# Tuning a nanobody against a bacterial STAS/SEC14 domain-containing protein

A tryptophan on a helix, together with phenylalanines from a nearby strand, gives this site an aromatic face, bordered by charged residues. The target is a bacterial STAS/SEC14 domain-containing protein, and the binder is a nanobody. Every structure and binding outcome described here was predicted by computation, and none was measured.

Target sequence: MGITYTFEQGFLWYRMSGHQNVEETRAGFEAAFQDPAFRPGLPVLIDARDTPGRRSASDLASLAAFFGAHRHVLGRRFALLISEKNPSPGKYSRVLVPQSDRYKVRFFVFYEPEAAIEWLTSPEATD

Starting nanobody: EVQLVESGGGVVQPGGSLRLSCVASRITVSDDYMAWYRQTPGNQRDWLATIFPNGNTFYADSVKGRFTVSRDNAKNTVYLQMNSLRPEDTALYYCRDQYSGYWGQGTLVTVSS

Modelled complex:
């Protein structure tokens, strides 16, 4: 329940399940920074396929602000992986993708883990 | 609403080539990230390739080196060039607007001798 994380080959994989309030979400993401295995500069996979997909535009903007604020500790690429059954996938893209310019990072939304991982681990980080 | 229309499927022999087209309406393909998928009966759709707004492309390992995604902004069209086709490439091929999540209706590719 909540947010768990693993350190993969070249990226940090957060797995979200169920509902979390704003504070639980922030705390769940911050836990990885304190793990002795944490290394700076990892691009991030935010796996939200097991969540209801009902986050507000305000909540999504807060997510972007959190990762944007940590871009110097994390990498600059953030993939949000959502379920095919997400009721509002366009909202996720419309809120997150434009935040890329604001925070000098790259946010993209994906539906398949292979696509997200290929983008995150590409050595020619071309978006 | 977004509408995506795939075409260019057909029957081809192994080793052959096809170019699929996906004509979009109510979106601008150069502003969105567009993807190609394929599906065989009884299976989930498999991601094949994505083209990002800046023109960069990424491919699934199964098609790297054989398939190329591109676009023509004047025609609002995304292409999938498929070379060195194999019988296992037989599938229904879909384009998708990743930004909105909408699918096209698909175009059938059959690779058989």
């Amino acid at each position: 329940m909540g947010i768990t994380y693993t350190f993969e080959q070249g990226f940090l994989w957060y797995r979200m399940s169920g509902h979390q309030n704003v504070e639980e979400t922030r705390a769940g993401f911050e836990a990885a920074f304190q793990d002795p295995a944490f290394r700076p500069g990892l691009p991030v996979l935010i796996d939200a396929r097991d969540t209801p997909g009902r986050r507000s535009a305000s909540d999504l903007a807060s997510l972007a602000a959190f990762f944007g604020a940590h871009r110097h500790v994390l990498g600059r690429r953030f993939a949000l992986l959502i379920s095919e059954k997400n009721p509002s996938p366009g909202k996720y893209s419309r809120v997150l993708v434009p935040q890329s310019d604001r925070y000098k990072v790259r946010f993209f939304v994906f539906y398949e883990p292979e696509a997200a991982i290929e983008w995150l681990t590409s050595p020619e980080a071309t978006d | 609403e977004v509408q995506l229309v795939e075409s260019g499927g057909g029957v081809v022999q192994p080793g052959g080539s096809l170019r699929l087209s996906c004509v979009a309406s109510r979106i601008t393909v150069s502003d969105d990230y567009m993807a190609w998928y394929r599906q065989t009966p009884g299976n989930q759709r498999d991601w094949l390739a994505t083209i990002f707004p800046n023109g960069n492309t990424f491919y699934a390992d199964s098609v790297k080196g054989r398939f190329t995604v591109s676009r023509d902004n004047a025609k609002n069209t995304v292409y999938l060039q498929m070379n060195s086709l194999r019988p296992e490439d037989t599938a229904l091929y879909y384009c998708r607007d990743q930004y909105s999540g909408y699918w096209g209706q698909g175009t059938l590719v059959t690779v058989s001798s």

Numbering runs sequentially along each chain and does not follow an antibody scheme. In the starting model, binder Y33 in CDR1 and F52 and F58 in CDR2 covered the region around target F108, F110 and W119. The binder's framework residues Y37 and W47 lay against target E112, while CDR3 reached target Y111 and the helix carrying S93, R94 and V97. Each variant was made from the best design up to that point, called the parent.

## 1. F52L

With F52L applied, binding was predicted to weaken. In CDR2, binder F52 had rested against target F108, F110 and W119, whereas leucine reached only F108. The smaller side chain probably covered the aromatic patch less well, even though binder F58 picked up target F110. The starting design remained the parent.

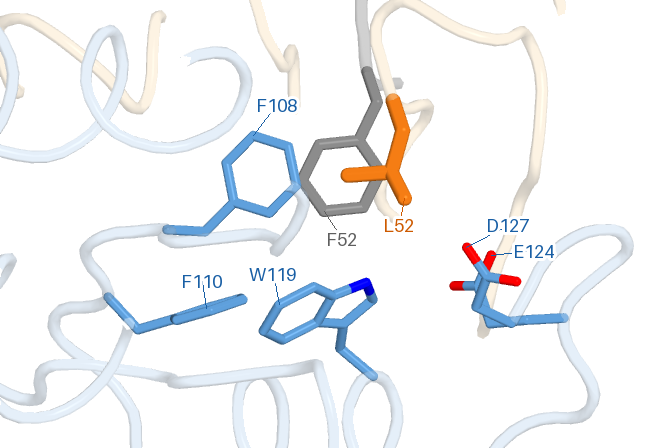
F52L beside target F108, F110 and W119, with the old side chain in gray, the new one in orange and target residues in blue. Each close-up shows one of several predicted models, with close polar atoms joined by dashes; the discussion ignores those that don't recur across predictions.

## 2. F58W+Y99H+S100G

The prediction for F58W+Y99H+S100G was a large impairment. Binder F58 had lain against target E118, W119 and S122, and binder Y99 against the helix at S93, R94 and V97, while S100 made little contact. The variant could not be placed reliably, so its contacts were unknown. Altering both aromatic residues may have spoiled the fit, but no single mutation could be blamed, and none was kept.

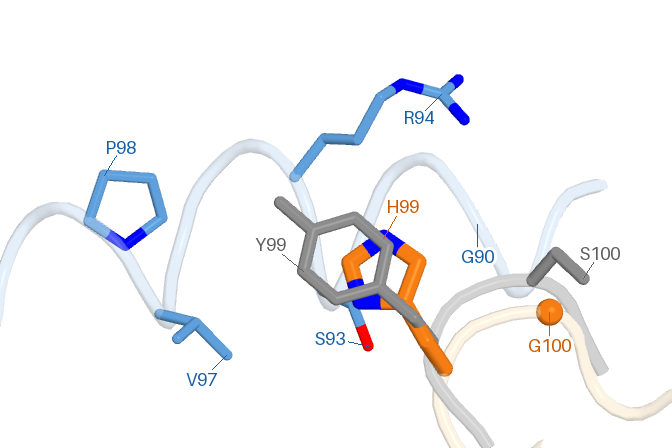
Y99H and S100G near target G90, S93, R94, V97 and P98.

## 3. S100E

S100E yielded a binder expected to grip the target far more firmly than the parent did. The CDR3 serine had only grazed target P89, G90 and Y111. Glutamate, longer and negatively charged, formed a salt bridge with target R94. Because this mutation came alone, the gain belonged to it, and the charge pairing was the likely reason. This variant became the parent.

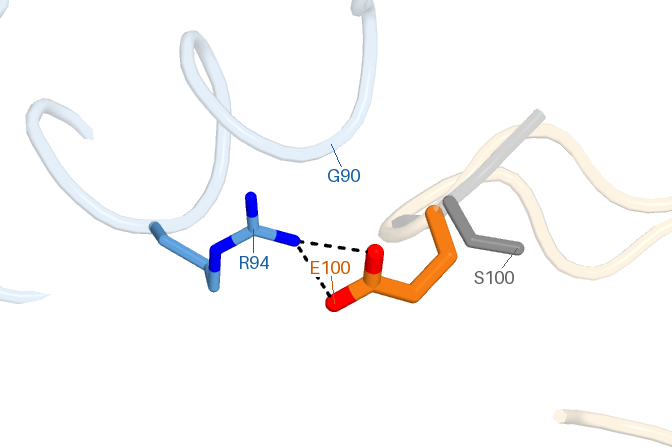
S100E with target G90 and R94.

## 4. Y33Q+F52L+G101S

When Y33Q+F52L+G101S was applied, modelled binding strengthened. Binder Q33 gave up the tyrosine's packing against target F108 and V109 but preserved the hydrogen bond to the V109 backbone. Binder L52 touched target F108 and W119, F58 took up F110, and S101 settled against target Y111, which glycine had only brushed. Binder Y99 lost its backbone hydrogen bond to target S93 and its packing against R94.

F52L had been unfavorable alone, so either its companions outweighed it or it fitted better in this setting. All three mutations were carried forward.

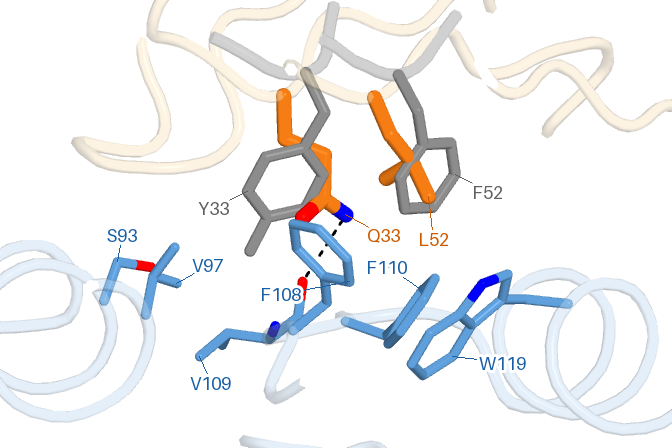
Y33Q and F52L beside target F108, V109, F110 and W119.

## 5. L52M+F58G+Q98M

For L52M+F58G+Q98M, the computed result was a severe impairment. Binder M52 kept the leucine's partners, and M98 exchanged a backbone hydrogen bond to target Y111 for packing against it. The conspicuous loss was at binder position 58, where phenylalanine had covered target F110, A115, E118 and W119 and glycine scarcely reached E118. Removing that ring was the likeliest cause, although it was not tested alone. The parent was retained.

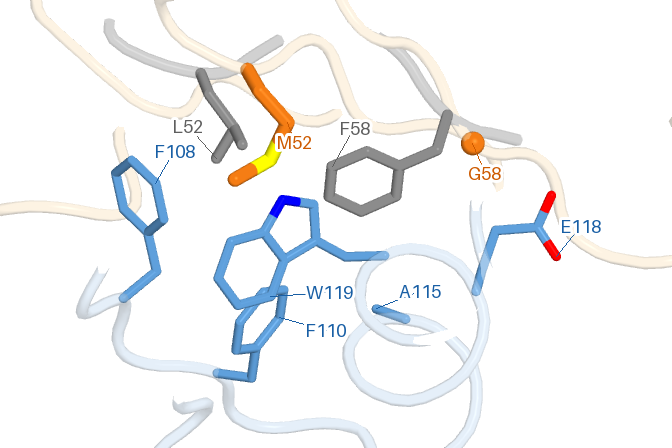
L52M and F58G with target F108, F110, A115, E118 and W119.

## 6. D32N+T57S+Q98N

D32N+T57S+Q98N gave a binder predicted to hold the target more firmly than the parent. Binder positions 32 and 57 made no lasting target contact before or after. In CDR3, the shorter N98 kept the backbone hydrogen bond to target Y111 and also nestled against that residue.

Backbone hydrogen bonds appeared between binder D61 and target E114, despite their like charges, and between binder Y99 and target S93. These had also appeared in variant 5, so they did not guarantee a gain. A closer fit at position 98 was a plausible but unproven explanation. The whole set passed into the new parent.

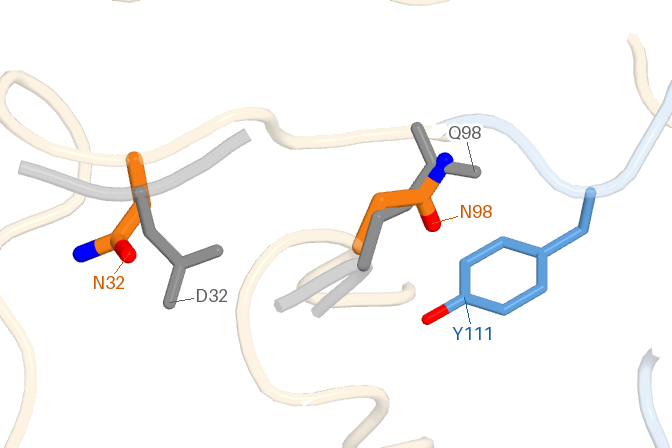
Q98N and D32N, shown with target Y111.

## 7. F58D

Once F58D was applied, binding was expected to weaken sharply. The binder lost the ring that had covered target F110, A115, E118 and W119, and no dependable bound arrangement emerged. Aspartate offers little nonpolar surface and would bring a negative charge near target E118. This single mutation supported the inference from variant 5 that the phenylalanine mattered, and it was discarded.

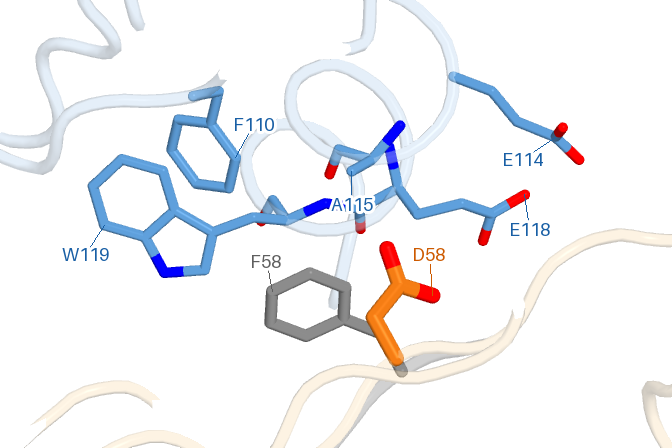
F58D laid onto the parent's pose, with target F110, E114, A115, E118 and W119.

## 8. P53L+R96N+E100N

The forecast for P53L+R96N+E100N was a major impairment. In the parent, binder P53 touched target F108, binder R96 formed salt bridges with target E84 and E112, and binder E100 paired with target R94. Neutral asparagines cannot supply those charge pairs, which may be why the variant's placement was uncertain. Replacing the rigid proline could also have disturbed CDR2. The parent stayed.

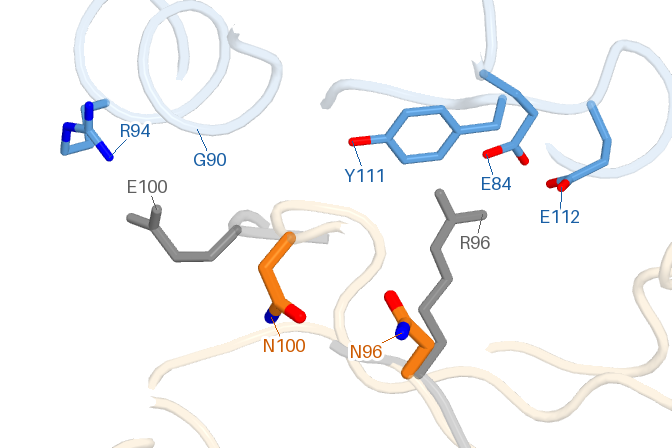
R96N and E100N laid onto the parent's pose, with target E84, R94, Y111 and E112.

## 9. E100K

E100K produced a binder modelled to grip far less firmly than the parent. The salt bridge to target R94 vanished, and the nanobody adopted a different pose in which K100 only skimmed target E112. Lysine in the old position would have faced another positive charge. Read alongside variant 3, this pointed to a preference for an acidic side chain here, and E100 was kept.

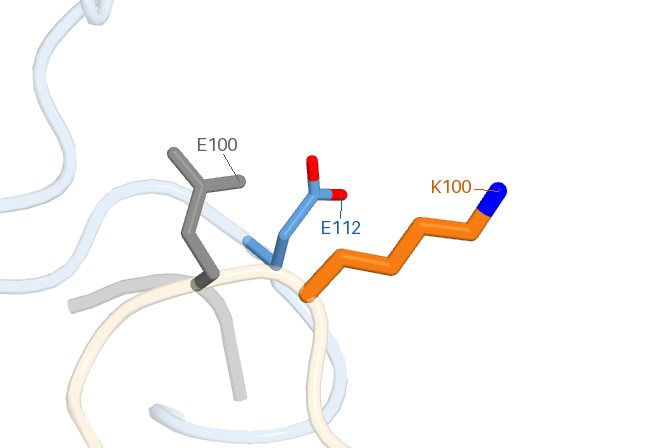
E100K near target E112, with the parent laid onto the variant's pose.

## 10. F58G+Y99G+E100Y

With F58G+Y99G+E100Y in place, predicted binding fell steeply. The glycines removed the binder rings that had met the target's W119 patch and its S93 to V97 stretch, while tyrosine removed the charge that paired with target R94. No trustworthy model of the complex resulted. Any of these losses could have contributed, and the variant was dropped.

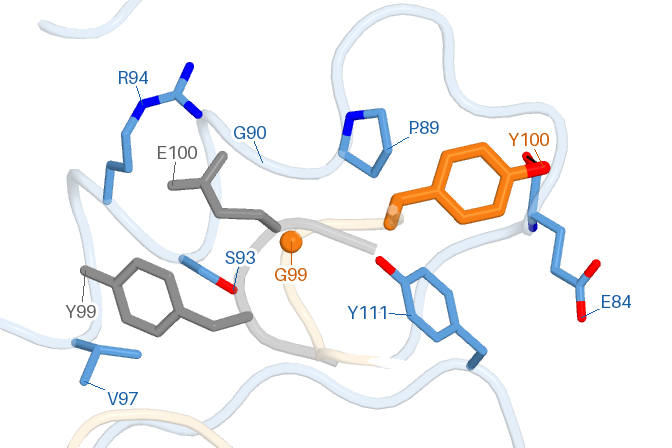
Y99G and E100Y among target P89, G90, S93, R94, V97 and Y111.

## 11. Y59W+Y99E+S101K

Y59W+Y99E+S101K was computed to be a large impairment. Binder position 59 stayed at the fringe of target E118, and K101 kept contact with target P89 while adding a hydrogen bond to the N86 backbone. Binder E99 still touched target S93, but its backbone hydrogen bond moved to G90 and it no longer covered R94 or V97. Binder R96 also lost its salt bridge with target E112. The new hydrogen bonds apparently did not repay these losses, so the parent stood.

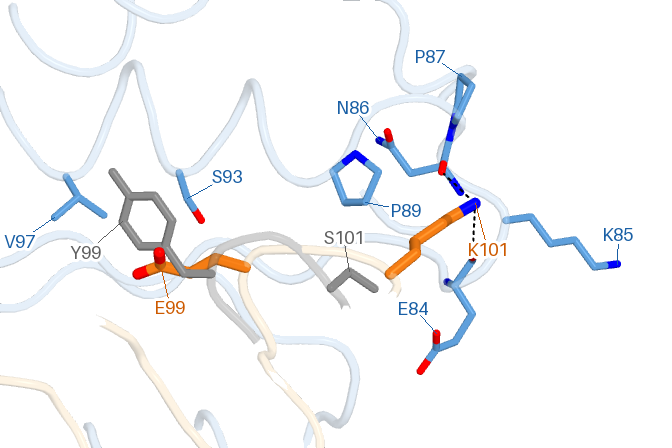
Y99E and S101K near target N86, P89, S93 and V97.

## 12. Q33Y+S57T+E100S

Q33Y+S57T+E100S yielded a binder expected to hold much less firmly than the parent. Each mutation restored a starting residue, yet the variant had no convincing docked position. Binder S57 had made no steady contact, and tyrosine at 33 had earlier bonded to the target V109 backbone just as glutamine did. Losing the bridge from binder E100 to target R94 was therefore the leading suspect, though the starting design had docked without it. Nothing was carried forward.

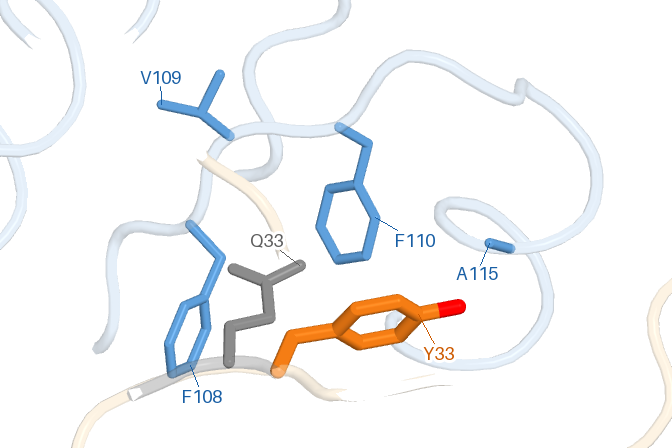
Q33Y beside target F108, V109, F110 and A115.

## 13. Q33D+N56R+E100S

When Q33D+N56R+E100S was introduced, binding was predicted to weaken greatly. In the parent, binder Q33 hydrogen-bonded to the target V109 backbone, and N56 in CDR2 to target E124. Arginine might seem a natural partner for that glutamate, but the modelled complex was too uncertain to show any pairing. With the charge facing target R94 removed as well, neither Q33D nor N56R could be judged separately. The parent was unchanged.

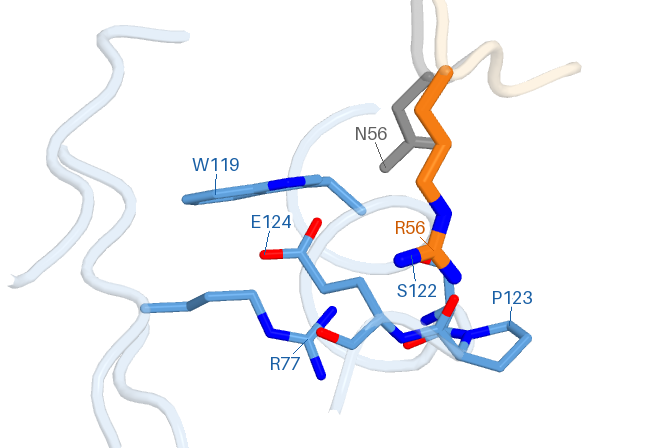
N56R laid onto the parent's pose, with target R77, W119, S122, P123 and E124.

## 14. Q33E+N98L+S101G

The modelled effect of Q33E+N98L+S101G was a heavy impairment. Binder Q33, N98 and S101 had met target V109, Y111 and P89, respectively, and their replacements could not be located with confidence. Charged glutamate lacks glutamine's hydrogen-bond donor, and leucine and glycine might have reshaped CDR3, but these remained guesses. Keeping F58 and E100 was evidently not enough, and the variant was set aside.

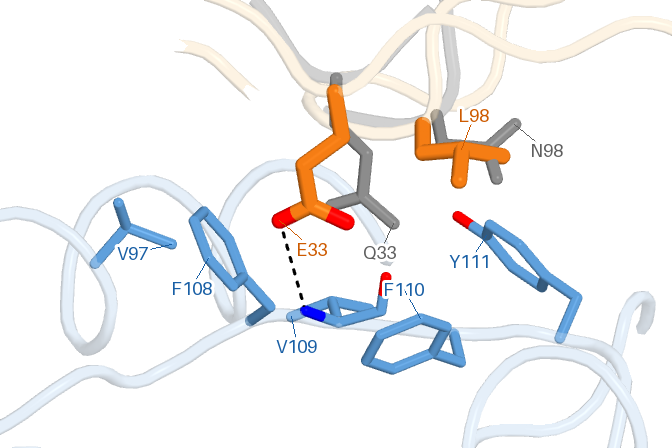
Q33E and N98L with target V97, F108, V109, F110 and Y111.

## 15. Q33N+P53G+N98Y

Q33N+P53G+N98Y gave a binder computed to grip far more loosely than the parent. Binder Y98 preserved the contacts with target Y111 and added packing against F110 and a hydrogen bond to E112. However, the shorter N33 touched target F108 without bonding to the V109 backbone, and G53 lost the proline's contact with F108. Binder Y99 shifted its backbone hydrogen bond from target S93 to G90, and S101 left target P89. The extra contacts at one position seemed unable to offset the disruption elsewhere, and the parent was kept.

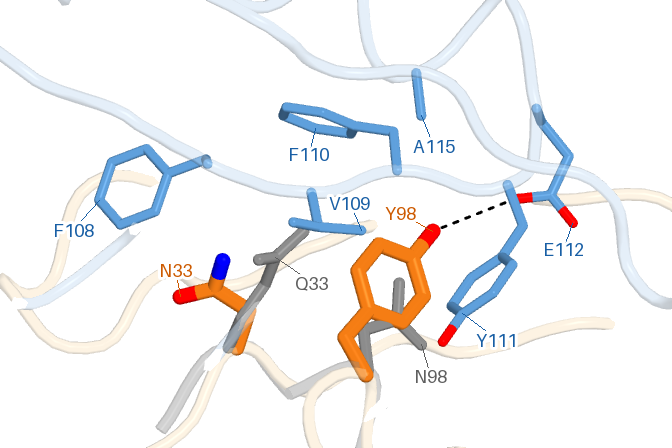
N98Y and Q33N beside target F108, V109, F110, Y111 and E112.

## 16. D31S+P53G+Y99L

With D31S+P53G+Y99L applied, binding was expected to weaken markedly. Binder position 31 had no stable target contact in either form, and G53 again gave up target F108. Like glutamate in variant 11, binder L99 touched target S93 and bonded to the G90 backbone but missed R94 and V97. Poorer coverage of that helix and a more flexible CDR2 were both plausible causes. The variant was not adopted.

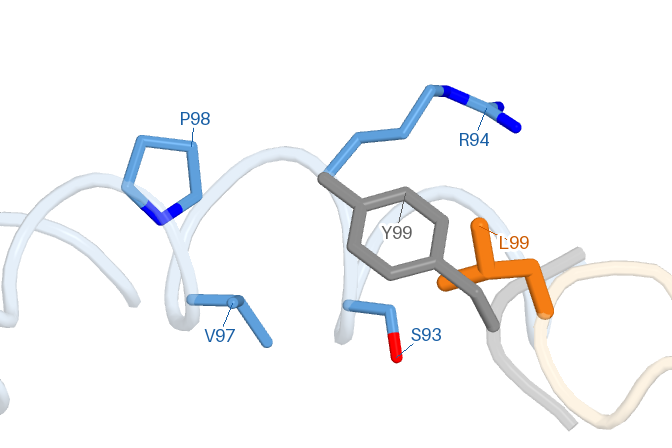
Y99L near target S93, R94, V97 and P98.

## The resulting design

The best design was variant 6, predicted to bind far better than the start and modelled with a confident interface. It carried D32N+Y33Q+F52L+T57S+Q98N+S100E+G101S.

Final nanobody: EVQLVESGGGVVQPGGSLRLSCVASRITVSDNQMAWYRQTPGNQRDWLATILPNGNSFYADSVKGRFTVSRDNAKNTVYLQMNSLRPEDTALYYCRDNYESYWGQGTLVTVSS

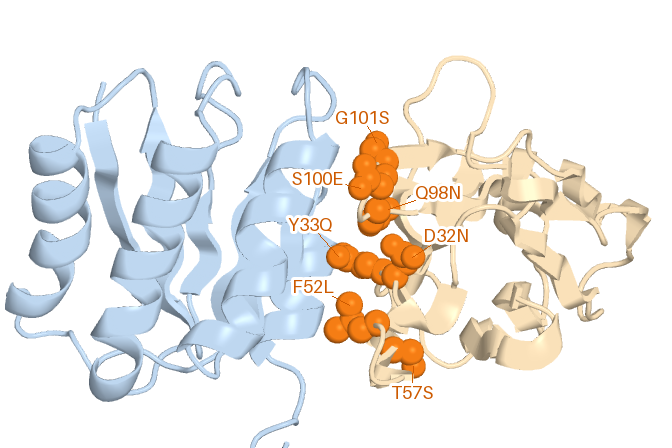
The whole final complex, with the target in pale blue, the binder in pale orange and side chains that differ from the start as orange spheres.

## What this target wants from a binder

The predictions most clearly favored glutamate at binder position 100, facing target R94, and phenylalanine at 58, covering the patch around target F110 and W119. Single mutations supported both choices.

Combined mutations suggested, less securely, tyrosine at binder position 99 along the target helix, arginine at 96 between target E84 and E112, and proline at 53 against target F108. The favored design also used amide side chains at 33 and 98, meeting the target V109 backbone and Y111. Binder position 52 stayed hydrophobic throughout, with leucine faring worse than phenylalanine when changed alone. Framework Y37, W47 and K64 contributed contacts but were never varied.

The predictions argued against a positive charge at binder position 100 and aspartate at 58. They also disfavored combinations that neutralized the CDR3 salt bridges or stripped the rings from positions 53, 58 or 99, even when new contacts appeared elsewhere.